The target is a helix-turn-helix transcriptional regulator from Actinomycetes, or possibly one domain of it. Its site is a mostly helical surface that mixes nonpolar side chains with acidic and small polar ones.

Target sequence: MVPINELTAAAVRDAKKAAGATIESLSDATGIPTSTLKRRLNGQVSFGLDQIVLIASALDVPFEQLIPTSDALTRSAA

The starting design, a 94-residue minibinder: PSLKAVRESKEVLKILEEIEGKLPDYKEMGELISGMIILLKRYIKGIPAEKARRALIATSLYAIKMVAVSKDLPEEIKDEIIKAHEKLMKFLLS

The two are predicted to dock like this:
């Protein structure tokens, strides 16, 4: 089973590629530094929800497309 | 966005900023509220308003889902998030 960090990273990579965005243009549009984006895109560190929100807006994709599942909140809520 | 929508947005912004200050121990909700604050500021400035509007609608609905499943958020904070959501939807969907 693929780690959650990698599932989110893959979704963002796919959305960025589909939009034709570069790391630099995404950084400019979101305000997220390029080094921060690179670490999250590589799956080394999880995206924060604030970062996912900004990326979804910048790439004009549904926010929920960039998170693994809406079920994750229900299952992981303790 | 209309002058009314801008006034309503500024009112909601104050509510969200107060909520954000109460959430240091609720990492995911705090992050979501911080993202909404940024998007709402962009919506007010019109840069670009339509992308911010669509992202705000989706993000606000997700916040309500988090409230519904939360066992740890204080009821006062849940009520404030619901209030902010209702105010946002009133002008974003009109």
């Amino acid at each position: 089973m693929v780690p959650i960090n990698e599932l989110t990273a893959a979704a963002v990579r796919d959305a960025k590629k589909a939009a034709g965005a570069t790391i630099e243009s995404l950084s400019d549009a979101t305000g997220i530094p390029t080094s921060t984006l690179k670490r999250r895109l590589n799956g080394q560190v999880s995206f924060g929800l604030d970062q996912i929100v900004l990326i979804a807006s910048a790439l004009d994709v549904p926010f929920e497309q960039l998170i693994p599942t809406s079920d994750a909140l229900t299952r992981s809520a303790a | 966005p209309s002058l009314k929508a801008v006034r309503e947005s500024k009112e909601v912004l104050k509510i969200l900023e107060e909520i954000e200050g109460k959430l240091p121990d609720y990492k995911e909700m705090g992050e979501l509220i911080s993202g909404m604050i940024i998007l709402l500021k962009r919506y007010i400035k019109g840069i670009p308003a339509e992308k911010a509007r669509r992202a705000l609608i989706a993000t606000s609905l997700y916040a309500i889902k988090m409230v519904a499943v939360s066992k740890d958020l204080p009821e006062e904070i849940k009520d404030e998030i619901i209030k902010a959501h209702e105010k946002l939807m009133k002008f974003l969907l009109s």

The binder's second and third helices face the target's Leu49, Val53, Leu54, Phe63 and their neighbors. Every structure and effect on binding described here is a computed estimate, plausible but never measured. Each variant carries a mutation in the binder and is compared with the reference, the best design up to that point.

What happens with K65R, given that the binder's Lys65, on helix 3, forms a salt bridge with the target's Glu64? The mutation is computed to be neutral, and the starting design remains the reference. Arginine keeps the positive charge but only grazes Glu64, which suggests that this salt bridge contributes little.

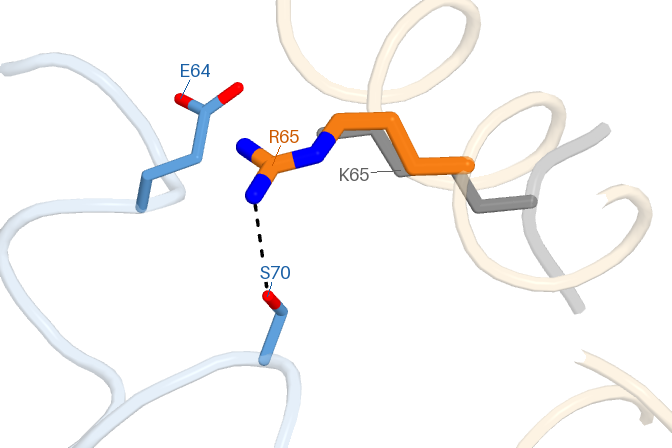
K65R is shown with the old side chain in gray, the new one in orange, and the target's Glu64 and Ser70 in blue. In every panel, a dashed line is a polar contact in that particular model; the discussion ignores those that don't recur across predictions.

The binder's Tyr62, also on helix 3, rests against the target's Phe63, Glu64, Ile67 and Leu73, so how does Y62I fare? It is computed to be strongly unfavorable and is dropped. The binder can no longer be placed on the target with confidence. Isoleucine is nonpolar, but it probably lacks the reach and flat face that let an aromatic ring cover this patch.

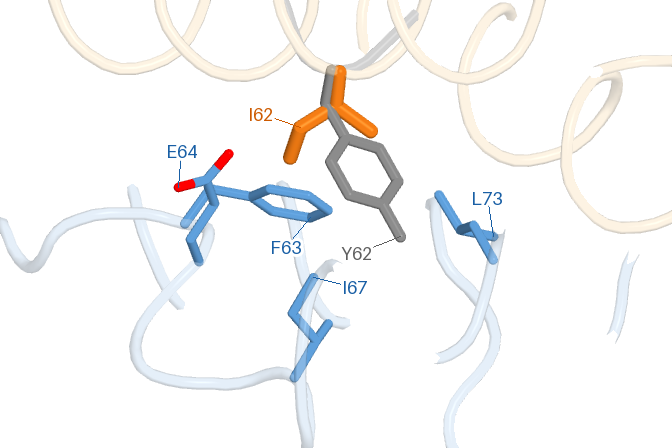
Y62I is laid onto the reference pose beside the target's Phe63, Glu64, Ile67 and Leu73.

What does G35D do on helix 2, where the binder's Gly35 lightly brushes the target's Asp50 and Val53? This variant is computed to be highly unfavorable, so glycine stays. No reliable bound arrangement emerges. Glycine presumably lets the helix lie close to the target, whereas aspartate adds bulk and brings a negative charge near Asp50.

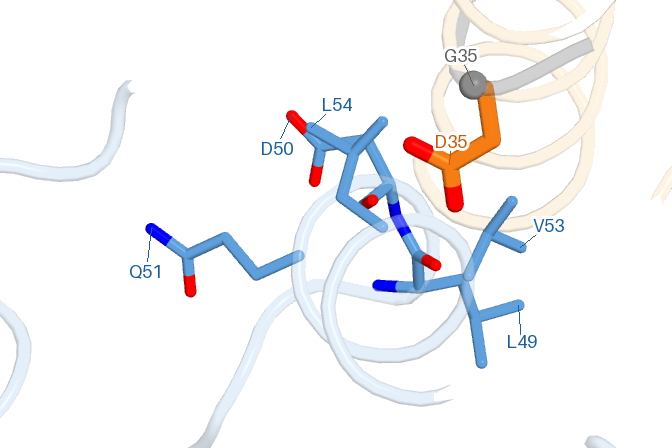
G35D is overlaid on the reference pose among the target's Leu49, Asp50, Gln51, Val53 and Leu54.

The binder's Glu31 lies against the target's Gly48 and Leu49 and hydrogen bonds to the Leu49 backbone, yet it also sits near the like-charged Asp50. Which way does E31V tip the balance? The change is computed to be very unfavorable and is discarded. With the predicted pose now uncertain, it seems that any relief from repulsion is outweighed by putting a branched, nonpolar group against polar backbone.

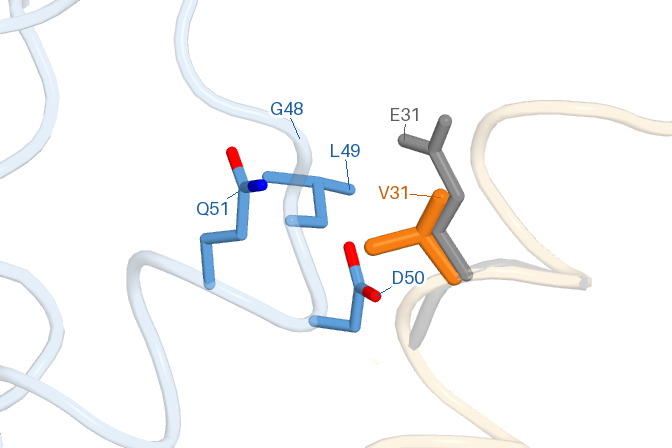
E31V is superimposed on the reference pose with the target's Gly48, Leu49, Asp50 and Gln51.

How about D72V, in a binder loop where Asp72 makes no lasting contact with the target? Its effect is computed to be negligible, and the reference stands. Valine finds no steady partner either, so the loss of charge probably goes unnoticed at the interface.

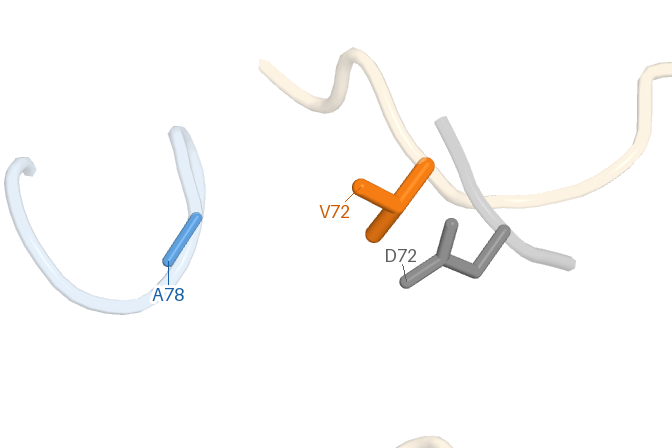
D72V appears with the target's Ala78.

What if E31D shortens the binder's Glu31, which meets the target's Gly48 and Leu49 and bonds to the latter's backbone? The variant is computed to be neutral and is not adopted. Aspartate still touches Leu49 and remains near the target's Asp50, but the hydrogen bond and the Gly48 contact disappear, and the binder's Glu28 leaves Leu49. That bond alone therefore cannot explain the valine result. An acidic or at least polar group may be what suits this spot, where a target helix begins and is likely to expose backbone NH groups.

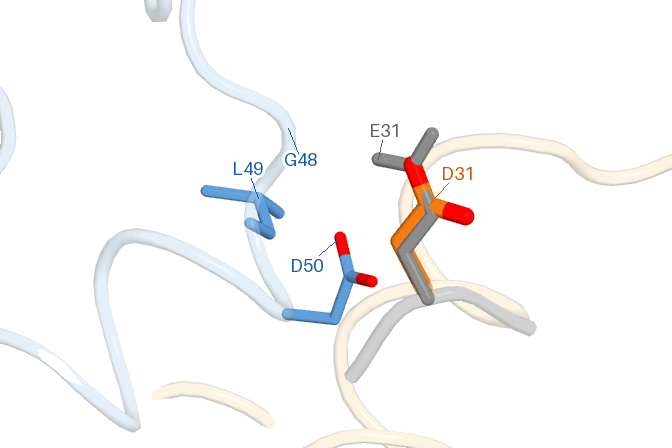
E31D is drawn beside the target's Gly48, Leu49 and Asp50.

What follows when Y62E replaces the binder's ring that spans the target's Phe63, Glu64, Ile67 and Leu73? The outcome is computed to be severely unfavorable, and tyrosine is retained. The prediction settles on no trustworthy pose. Glutamate would put a charge against nonpolar residues and near the acidic Glu64, and together with Y62I this points to a need for a large aromatic side chain.

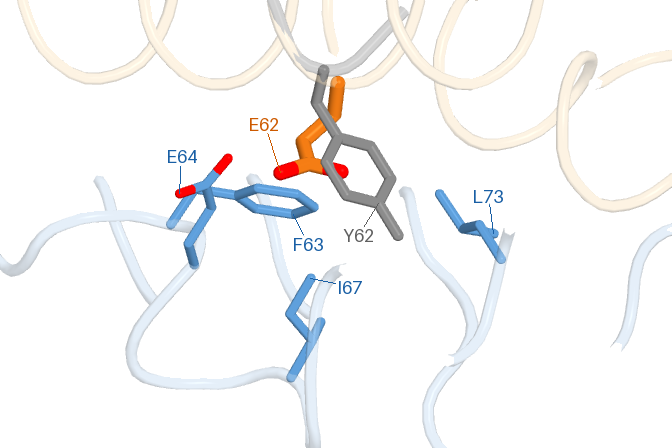
Y62E is placed on the reference pose next to the target's Phe63, Glu64, Ile67 and Leu73.

Does it matter if D72E lengthens the binder's Asp72, which has no stable target partner? This mutation is computed to make little difference, leaving the reference unchanged. Glutamate also stays free of the target, while the binder's Tyr62 loses touch with the target's Leu73. The loop position appears to tolerate both acidic and nonpolar residues.

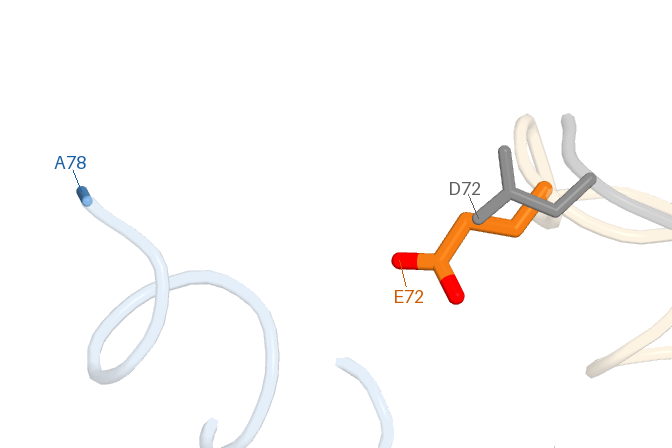
D72E is shown with the target's Ala78.

The binder's Pro48 sits in a loop and has no persistent contact with the target, so what comes of P48E? It is computed to be favorable, and this variant becomes the reference. The new glutamate makes no steady contact, and the binder's Tyr62 slips off the target's Leu73, so the contacts do not explain the gain. A change in the loop's flexibility or the binder's charge is one possibility.

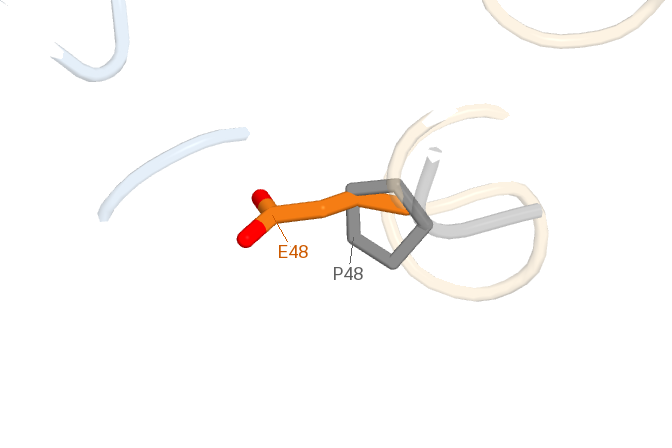
P48E is shown with no target residue near enough to draw.

What is the effect of F91V on helix 4, where the binder's Phe91 does not consistently touch the target? The smaller residue is computed to be favorable and joins P48E in the reference. Val91 also stays clear of the target. Elsewhere, the binder's Glu31 comes to rest against the target's Asp50, and the binder's Lys51 loses a hydrogen bond to the backbone of the target's Ala58. These shifts offer no clear explanation, though the binder's helices may settle together differently.

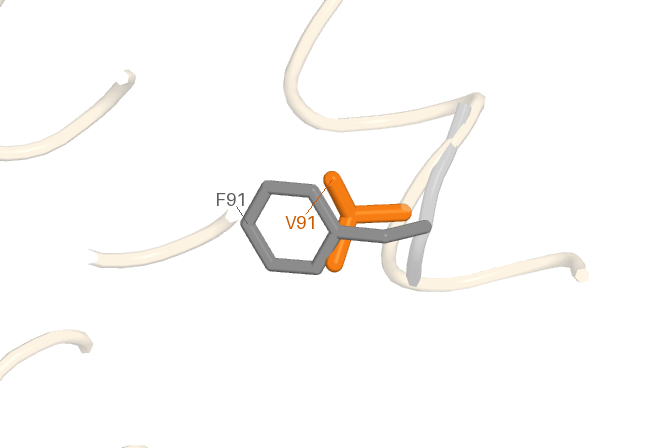
F91V is pictured without target residues, as none lies close by.

In the current reference, the binder's Glu28 only skims the target's Leu49. How does reversing its charge with E28R turn out? The reversal is computed to be neutral and is left behind. Arginine lies more fully against Leu49, probably through its long aliphatic stem, a reminder that closer contact need not improve predicted binding.

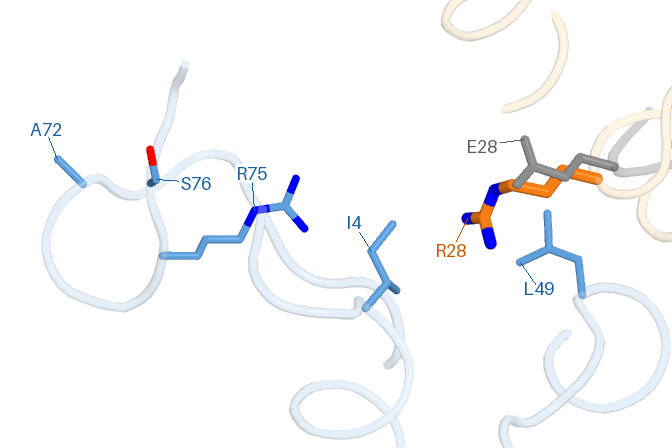
E28R is displayed with the target's Ile4, Leu49, Ala72, Arg75 and Ser76.

What does A58S bring to helix 3, where the binder's Ala58 makes only glancing contact with the target's Phe63? Serine is computed to be favorable and is carried forward with P48E/F91V. It nestles against the target's Pro62 and hydrogen bonds to the Phe63 backbone, while the binder's Thr59 gains contact with Phe63. The likely reason is that a small hydroxyl can satisfy a backbone polar group without pushing the surfaces apart.

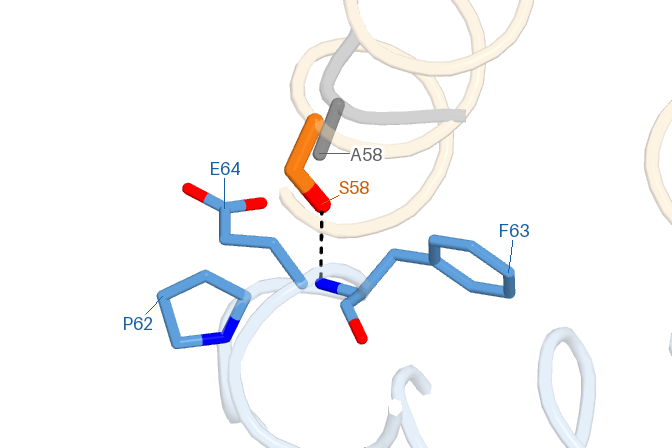
A58S is seen alongside the target's Pro62, Phe63 and Glu64.

The binder's Arg42, on helix 2, hydrogen bonds to the backbone of the target's Ala29, so where does R42H leave the design? The result is computed to be about even, and arginine remains. The shorter histidine has no regular contact with the target, implying that this hydrogen bond is dispensable, perhaps because water readily replaces it.

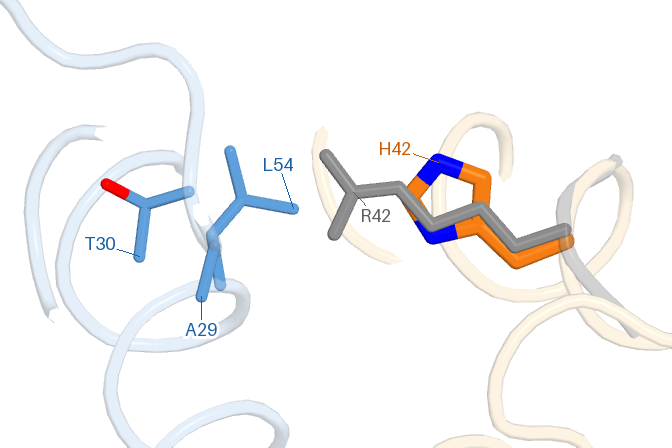
R42H is drawn with the target's Ala29, Thr30 and Leu54.

How does M66L compare, when the binder's Met66 on helix 3 just reaches the target's Leu49? It is computed to be neutral, so the reference holds. Leucine keeps the nonpolar character but makes no sustained target contact, and the faint touch it gives up was probably worth little.

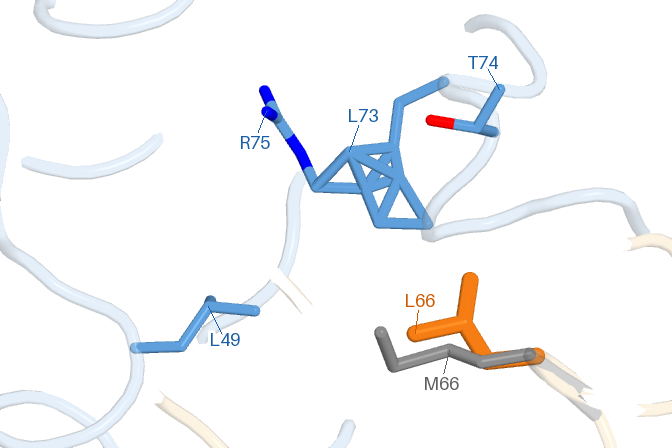
M66L appears with the target's Leu49, Leu73, Thr74 and Arg75.

What about G35R, which puts a positive charge where the binder's Gly35 grazes the target's Asp50, Val53 and Leu54? Arginine is computed to be strongly unfavorable and is rejected. The complex no longer has a dependable predicted arrangement, despite the chance of pairing with Asp50. Since both an acidic and a basic residue fare badly here, lack of room is the likeliest shared cause.

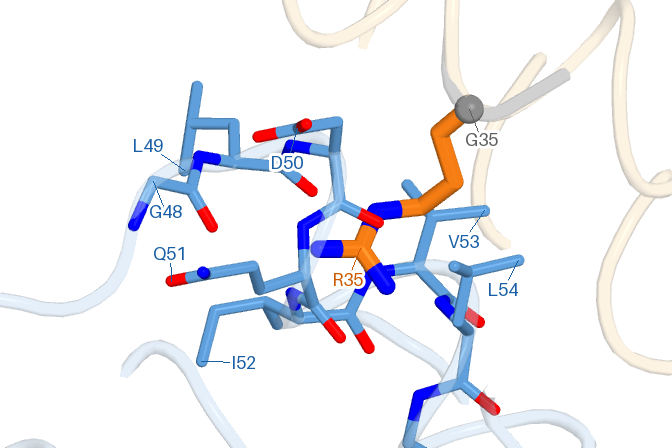
G35R is laid onto the reference pose with the target's residues from Gly48 through Ile55.

With the binder's Glu28 now resting on the target's Leu49, what does E28V do? The mutation is computed to be neutral and is not kept. Valine preserves that contact, while the binder's Leu32 loses its own with Leu49. Glutamate, arginine and valine all perform similarly, so this position seems to demand no particular chemistry.

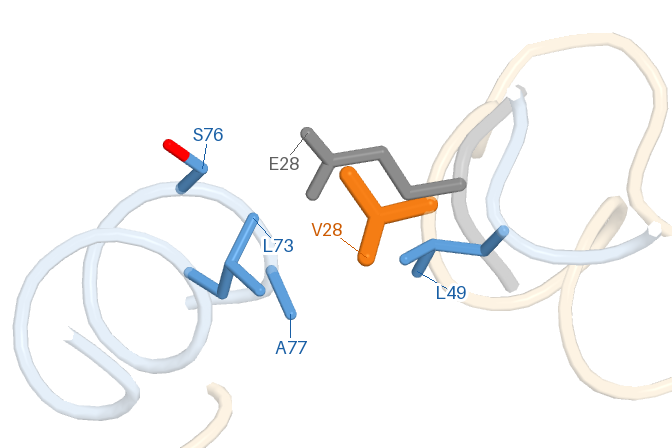
E28V is shown beside the target's Leu49, Leu73, Ser76 and Ala77.

The best design overall is P48E/F91V/A58S, which is computed to be far more favorable than the start and has a confidently predicted interface.

Its sequence is: PSLKAVRESKEVLKILEEIEGKLPDYKEMGELISGMIILLKRYIKGIEAEKARRALISTSLYAIKMVAVSKDLPEEIKDEIIKAHEKLMKVLLS

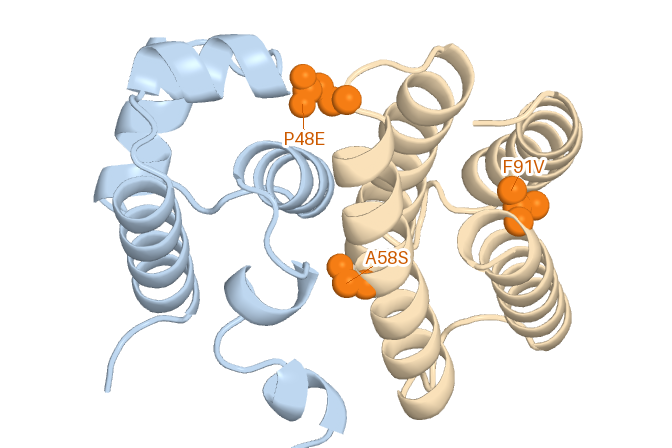
The whole final complex is shown with the target in pale blue, the binder in pale orange, and the side chains that differ from the start as orange spheres.

For this target, the predictions favor a closely fitting pair of helices. On binder helix 2, they call for glycine at position 35 and an acidic residue, glutamate or aspartate, at position 31 beside the target's Leu49. On helix 3, they favor the aromatic Tyr62 across the target's Phe63, Ile67 and Leu73, and the small, polar Ser58 against the Phe63 backbone.

In the modelled complex, the binder's Leu32, Ile38, Leu39 and Thr59 cover nonpolar target surface, and its Arg54 pairs with the target's Asp60, although no variant tests these positions. Away from the interface, the binder's Glu48 and Val91 are preferred for unclear reasons, while its positions 28, 42, 65, 66 and 72 tolerate the substitutions tried. What the predictions advise against in the binder is adding bulk or charge at position 35, putting a nonpolar residue such as valine at 31, and trading the ring at 62 for a smaller aliphatic or acidic side chain.